Nanobody design against Streptomyces MlaB

The target is the ABC-type transporter Mla MlaB component from Streptomyces.

Target sequence: MSPEPARPRPAAAAPVPAGPRLDVYPLTGRRGFRAAGEVSLPTRVIWERALERAVREGEDVYYLELSALTFVDVAGAGVLADAARSLGEGRRLVLHRPPGSLPRVLDLLWPGLAGIEVSAS

Starting nanobody, numbered sequentially along the chain: QVQLAETGGGLVQPGGARTLSCAASESIPNLLSRGWYRQAPGKPRELVAEIDFRGKKKYGDSLKGRFTISRDNAANTVNLQMNNLAPEDTALYYCNALFIDGGMIKDYWGQGTQVTVSS

Folding the sequences together gives this model.
Amino acid sequence: MSPEPARPRPAAAAPVPAGPRLDVYPLTGRRGFRAAGEVSLPTRVIWERALERAVREGEDVYYLELSALTFVDVAGAGVLADAARSLGEGRRLVLHRPPGSLPRVLDLLWPGLAGIEVSAS
Amino acid sequence: QVQLAETGGGLVQPGGARTLSCAASESIPNLLSRGWYRQAPGKPRELVAEIDFRGKKKYGDSLKGRFTISRDNAANTVNLQMNNLAPEDTALYYCNALFIDGGMIKDYWGQGTQVTVSS
């Protein structure tokens, strides 16, 4: 028997958070976005739209701040690789602090991919 | 849960050689690569050697051809032959396995084995 104090609000009515989330925010002072959360099937459309914008809007350099990504699936890495291949000459996506597995998977499954630069800073 | 176990560490004289071995407790489906990383105190972890699913090898920039990675798929084992060791090679050496599980990119890490090159 676990006594519980009176509920100040109905906990049973509070929704359980939906599955994976991905939030995308424009960067301040740079052309780019910050992505936070998880890239997976439920969030793929959000990720695809952000990268379509990156391809369309960037000039020479477009910044992706990824330190708050907790997870990227193989399909999500593929979307990024396709975006990089869709860039014109002299353009690149700069990945700031991606999850460590992402650059490794790109190197393994998309060897020689142009248009991506990885930055610790 | 797959476990990676490193062996072969210890104290070695400068100019000496060591072979590290890393056994996986079972085969890993959808394996992308096996590798070795090292970390000296106060420094970030760095790549030493990686062998991918195609058998292609990649080495850290500072190793000057002194290290060789190989694998034995039947034994679920990856080995690192280290030659001409120097005090700068003193570090905790970790093995790693990168794989795909349900469309997800995952890895396993070993606990690490210490290699100490005395001056």

All structures and binding outcomes here are computed predictions, with no experiment behind them.

Round 1 applies K58N/I100K to the starting design, and the variant is predicted to bind far more weakly. Originally, binder K58 in CDR2 forms a salt bridge with target D107, and binder I100 in CDR3 rests against target V74. The variant cannot be placed reliably on the target. Asparagine removes a paired charge and lysine brings a charge to a nonpolar contact, so either could be responsible.

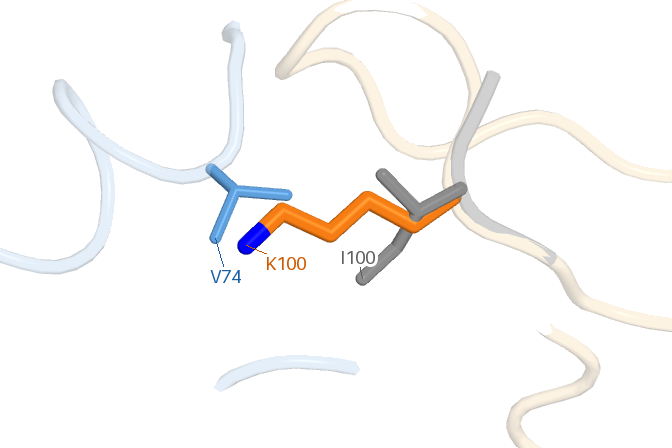
I100K near target V74, with the variant laid onto the earlier pose, the old side chain gray, the new one orange and the target blue. Only one of the repeated predictions is pictured each time, with dashes for its possible hydrogen bonds; the text goes by what most predictions agree on, which may be fewer bonds.

Round 2 tries D52L on the starting design, and computed binding drops sharply. Binder D52 in CDR2 lies against target L108, so leucine might seem a natural partner, yet no dependable binding mode emerges. The position may have too little room for a bulkier side chain.

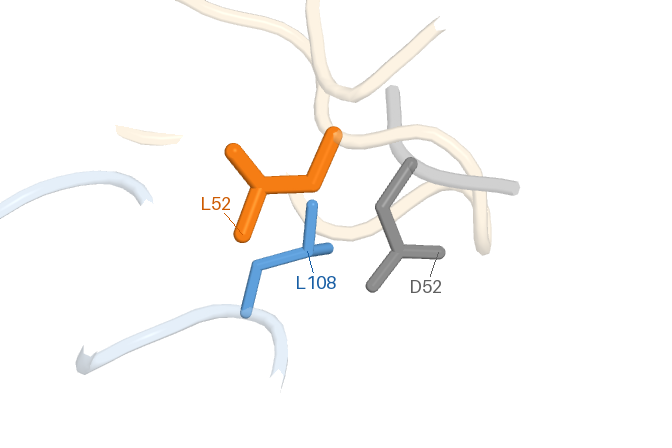
D52L beside target L108.

Round 3 introduces S33L/D101R/M104R, which the calculation strongly disfavors. In the running best, binder S33 in CDR1 touches target L108, binder M104 in CDR3 lies on target F71, and binder D101 has no persistent partner. The variant's placement is uncertain. Crowding at position 33 or loss of the methionine's nonpolar contact with the ring could contribute, but the effects are not separated.

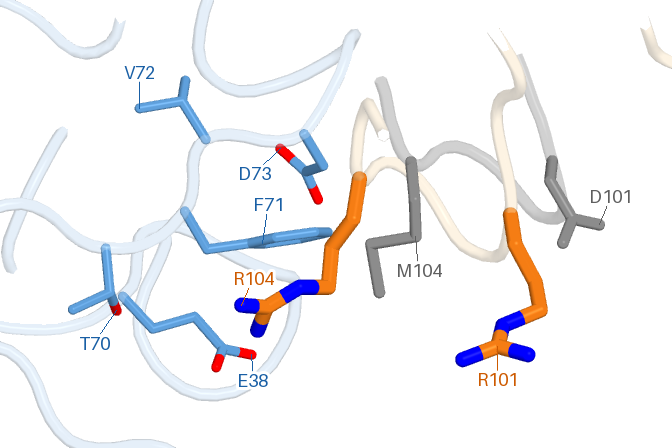
M104R and D101R overlaid on the earlier pose, with target E38, T70, F71, V72 and D73.

Round 4 tests R54Y/L98D, and the pair underperforms badly in silico. Binder R54 normally hydrogen bonds to the backbone of target L108, while binder L98 packs against target R104. Aspartate could in principle pair with that arginine, but the prediction offers no trustworthy complex. Burying a charge at position 98 may be costly, and tyrosine may not reproduce the backbone bond.

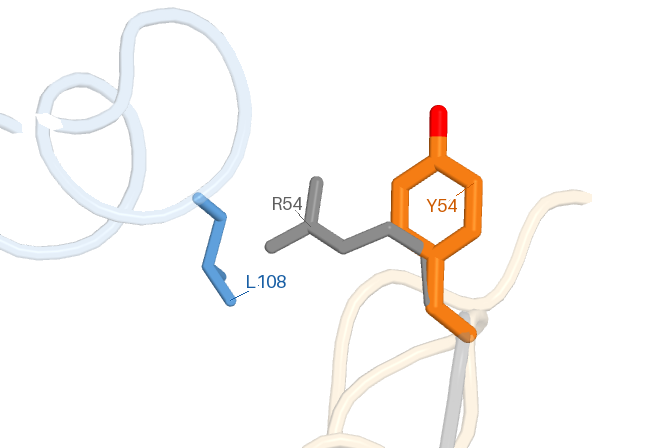
R54Y overlaid on the earlier pose, near target L108.

Round 5 combines R54L/G103N, and predicted binding is much weaker. Leucine has no side-chain donor to replace the bond from binder R54 to target L108. Binder G103 in CDR3 makes a backbone-to-backbone hydrogen bond with target V74, which may depend on a loop shape that glycine adopts easily. With no reliable structure for the variant, both explanations remain inferences.

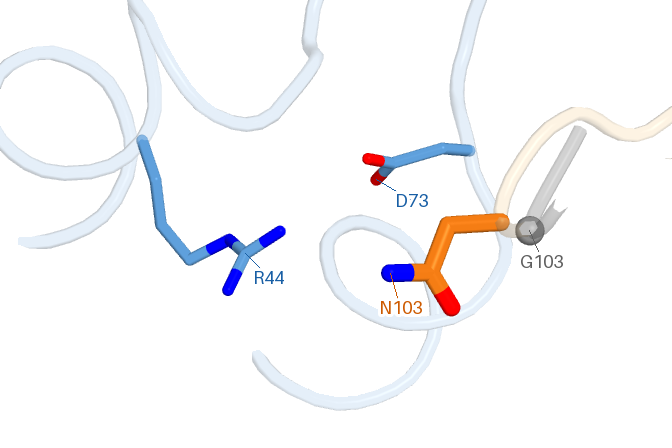
G103N with target R44 and D73.

Round 6 makes the single substitution D52G, which is predicted to bind more tightly than the starting design. Where the aspartate leaned on target L108, glycine only grazes it, and a salt bridge appears between binder K56 and target D107. Taken with round 2, this suggests that extra room or flexibility helps CDR2 settle in this background, whereas added bulk hinders it. D52G becomes the running best.

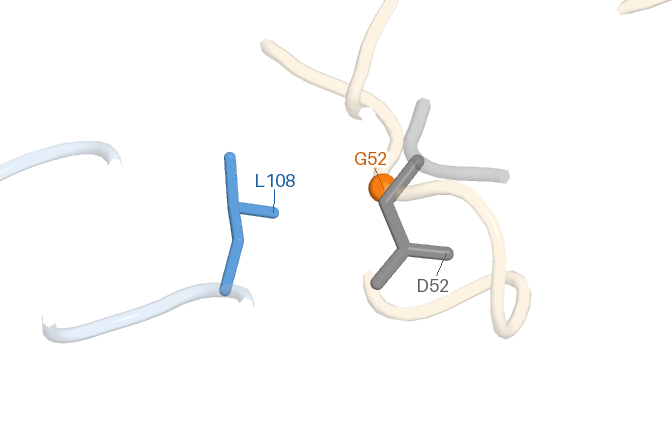
D52G beside target L108.

Round 7 adds L32R to the running best, and computed binding falls steeply. Binder L32 in CDR1 makes a hydrophobic contact with target L109, and the arginine variant has no well-defined position on the target. A long, charged side chain is probably a poor match for this nonpolar stretch of helix.

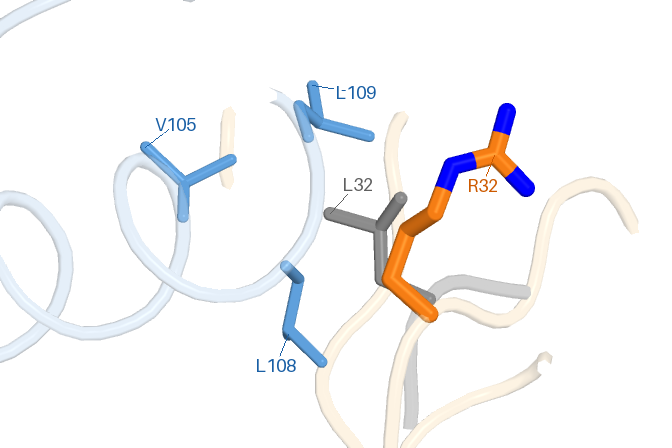
L32R with target V105, L108 and L109.

Round 8 tries L98M/I100V, and the calculation heavily disfavors it. Binder L98 sits against target R104 and binder I100 against target V74. Both replacements are hydrophobic, yet the complex is no longer predicted with confidence. Shape may matter here, since methionine is more flexible than leucine and valine has less reach than isoleucine, though neither is tested alone.

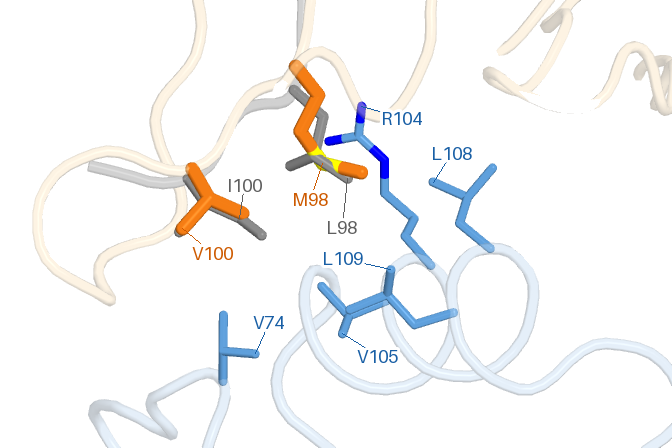
L98M and I100V among target V74, R104, V105, L108 and L109.

Round 9 introduces R54Y/G103D/D107E, and the variant is expected to bind far more weakly. The substitutions affect the binder's hydrogen bonds to the backbone of target L108 and V74, along with the salt bridge from binder D107 to target R104. No credible arrangement results. Glutamate keeps the charge but changes the reach, and aspartate at binder position 103 might be repelled by target D73.

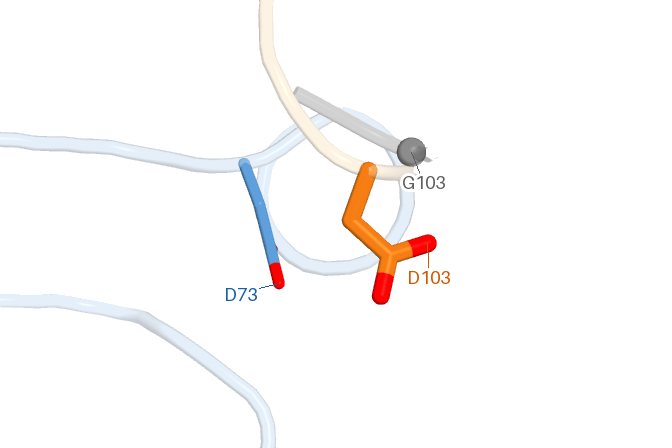
G103D near target D73.

Round 10 tests F53W/N96G/I105Q, which underperforms by a wide margin in silico. In the running best, binder F53 contacts target L109, binder N96 hydrogen bonds to target R104, and binder I105 nestles among target D73, V74 and V105. The variant's binding mode is unresolved. A larger ring, a missing hydrogen bond and a polar amide in a largely nonpolar site are all possible causes.

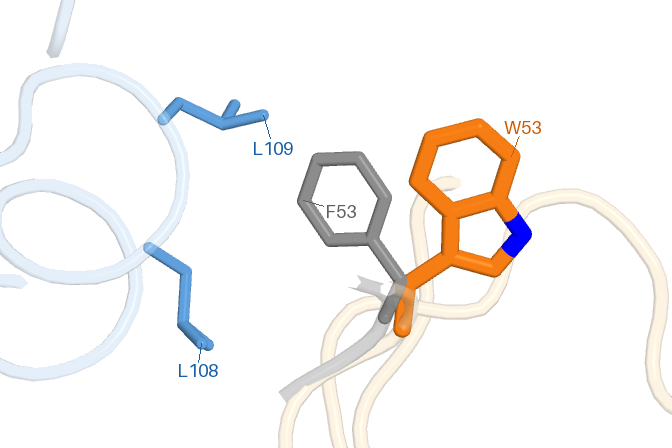
F53W overlaid on the earlier pose, with target L108 and L109.

Round 11 applies L31P/L32S/G52D, and computed binding goes up. Binder L31 had no stable contact, but P31 packs against target L108 and L109. Binder S32 gives up the leucine's contact with target L109 and, like the restored D52, only brushes target L108. Binder F53 moves from target L109 to L108, binder L98 gains target S101, and binder I100 gains target L109. Meanwhile, binder S33 and I105 lose their packing with target L108 and V74, respectively. Proline appears to take over the hydrophobic role in CDR1, although its effect is not isolated. The running best is now the starting sequence with L31P/L32S.

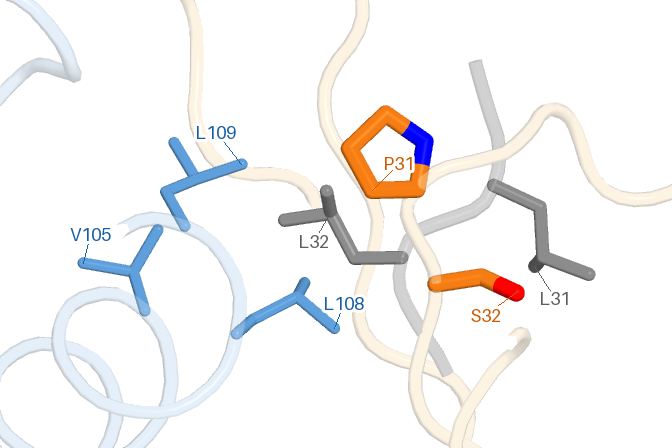
L32S and L31P with target V105, L108 and L109.

Round 12 tries M104W/I105M, and predicted binding weakens greatly. Binder W104 keeps the contact with target F71. Binder M105 retains the isoleucine's partners, target D73 and V105, and also reaches target V72, V74 and S101. Elsewhere, binder L98 loses target S101, and a like-charge approach between binder E50 and target D107 disappears. These contacts do not explain so large a drop, and they show that touching more residues need not improve a design.

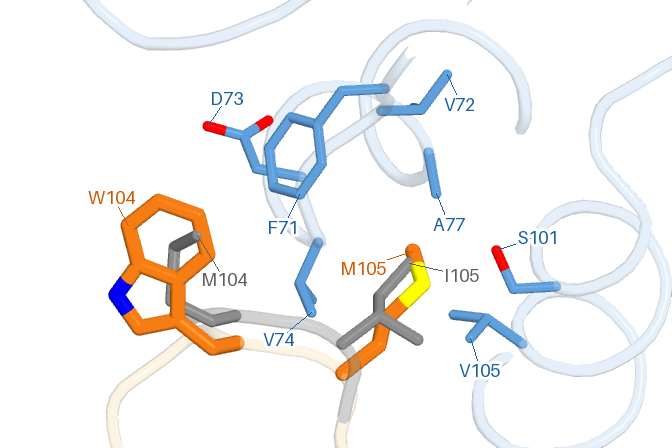
I105M and M104W with target residues including F71, D73, V74, S101 and V105.

Round 13 introduces E50W/D101E, which outperforms the running best in silico. Binder E50 in CDR2 formed a salt bridge with target R104 but also sat near the negative charge of target D107. Tryptophan gives up the bridge and packs against that aspartate instead. Binder L98 gains target V105, and binder framework residue W109 meets target R104. Relief of repulsion and added packing are plausible reasons. Binder position 101 has no lasting contact before or after, though an indirect contribution cannot be excluded. Both substitutions are carried forward.

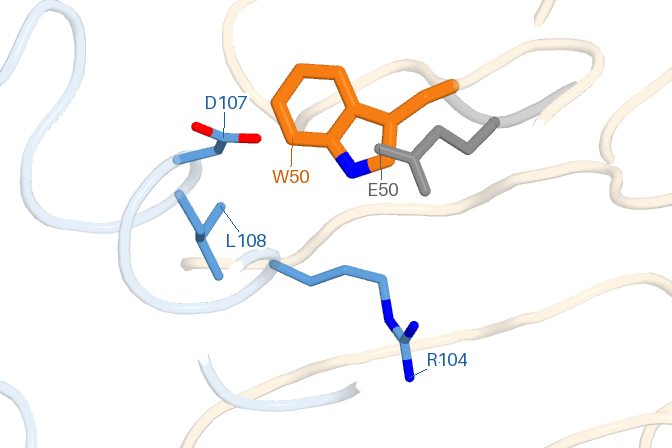
E50W with target R104, D107 and L108.

Round 14 makes the reversion S32L, and the calculation strongly disfavors it. Serine only skimmed target L108, whereas leucine regains target L109. However, binder P31 loses target L109, binder W50 loses target D107, and binder F53 loses target L108. This single substitution shows that serine is preferred in this background, probably because leucine competes with P31 for the same surface and unsettles CDR2.

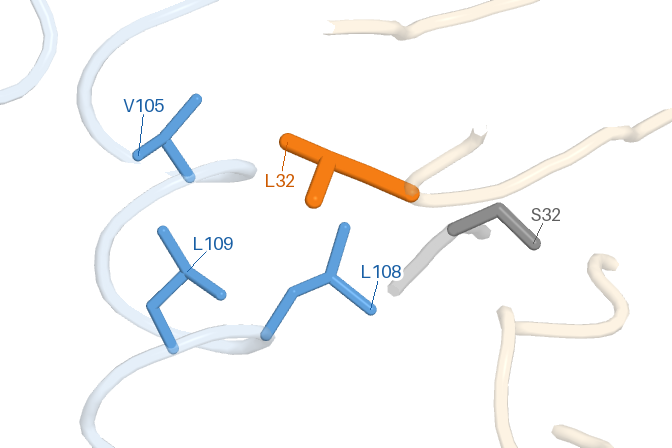
S32L with target V105, L108 and L109.

Round 15 tests S33L/R34M/D52T, and computed binding goes down markedly. Binder S33 and D52 had only glancing contact with target L108. Now binder L33 presses on target R104 and binder T52 on target L108, while position 34 still has no steady partner. Binder P31 loses target L109, and target L108 loses both its packing with binder F53 and its backbone bond with binder R54. Filling the space beside the helix seems to displace more useful contacts.

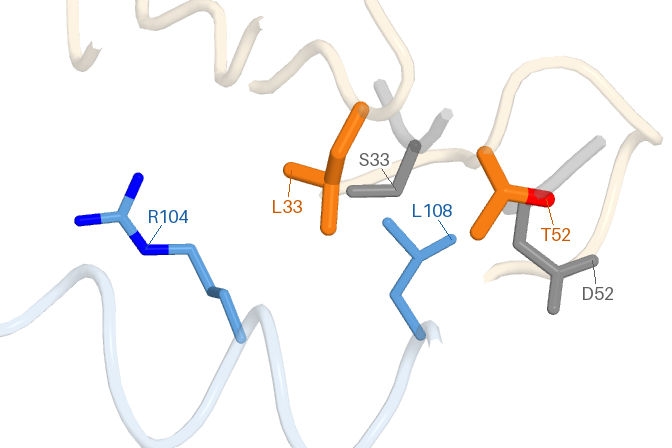
S33L and D52T with target R104 and L108.

Round 16 combines S32L/W50E/K106G, and the variant is predicted to bind much more weakly. The nanobody shifts on the target. Binder E50 recovers the salt bridge to target R104 in place of the tryptophan's contact with target D107, and binder L32 and D52 now pack against target L108. Binder position 106 has no stable contact either way. Binder P31, F53 and L98 lose target L109, L108 and V105, respectively. The pattern resembles round 14, so S32L may account for much of the decline.

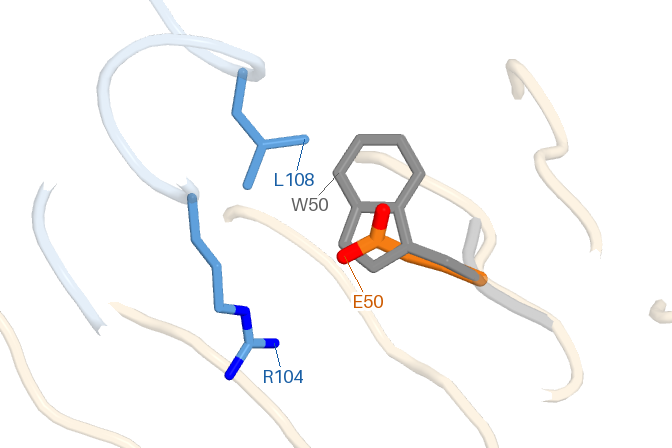
W50E with target R104 and L108, the earlier binder laid onto the new pose.

The overall best is the round 13 design, which carries L31P/L32S/E50W/D101E. It has a confidently modelled interface and is predicted to bind far more tightly than the start.

Final sequence: QVQLAETGGGLVQPGGARTLSCAASESIPNPSSRGWYRQAPGKPRELVAWIDFRGKKKYGDSLKGRFTISRDNAANTVNLQMNNLAPEDTALYYCNALFIEGGMIKDYWGQGTQVTVSS

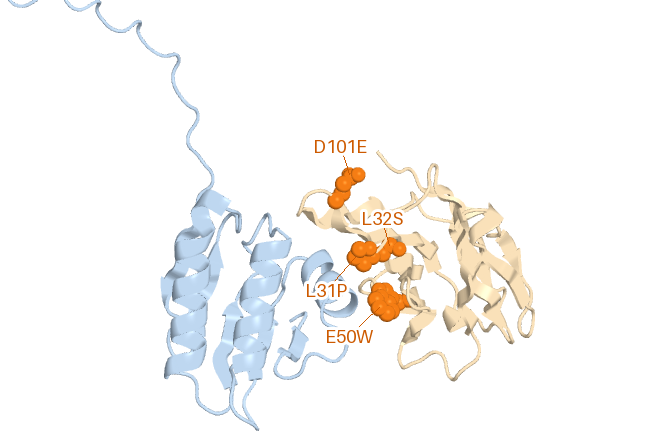
The whole final complex, with the target pale blue, the binder pale orange and side chains that differ from the start as orange spheres.

The predictions favor a binder that covers the target's helical surface from S101 to L109 with well-fitted nonpolar side chains. Binder P31 and F53 cover target L108, with P31 also reaching L109. Binder L98 spans target S101, R104 and V105, binder I100 links target V74 and L109, and binder W50 and W109 lie against target D107 and R104, respectively. Along the neighboring target loop, binder M104 meets F71 and binder I105 meets D73, as well as helical V105.

The favored polar contacts are the salt bridges from binder K58 to target D107 and from binder D107 to target R104, together with the hydrogen bonds from binder R54 and G103 to the backbone of target L108 and V74. Support for these positions comes from the modelled contacts and from combined substitutions, so their individual weights are unknown.

The calculations also favor a small serine at binder position 32 once P31 is present, and they accept aspartate or glycine at 52. They argue against arginine at 32 and leucine at 52 and, less directly, against added bulk at 33 or reshaping the CDR3 contacts, even conservatively. New contacts that displace the existing packing on target L108 and L109 without replacing it are disfavored.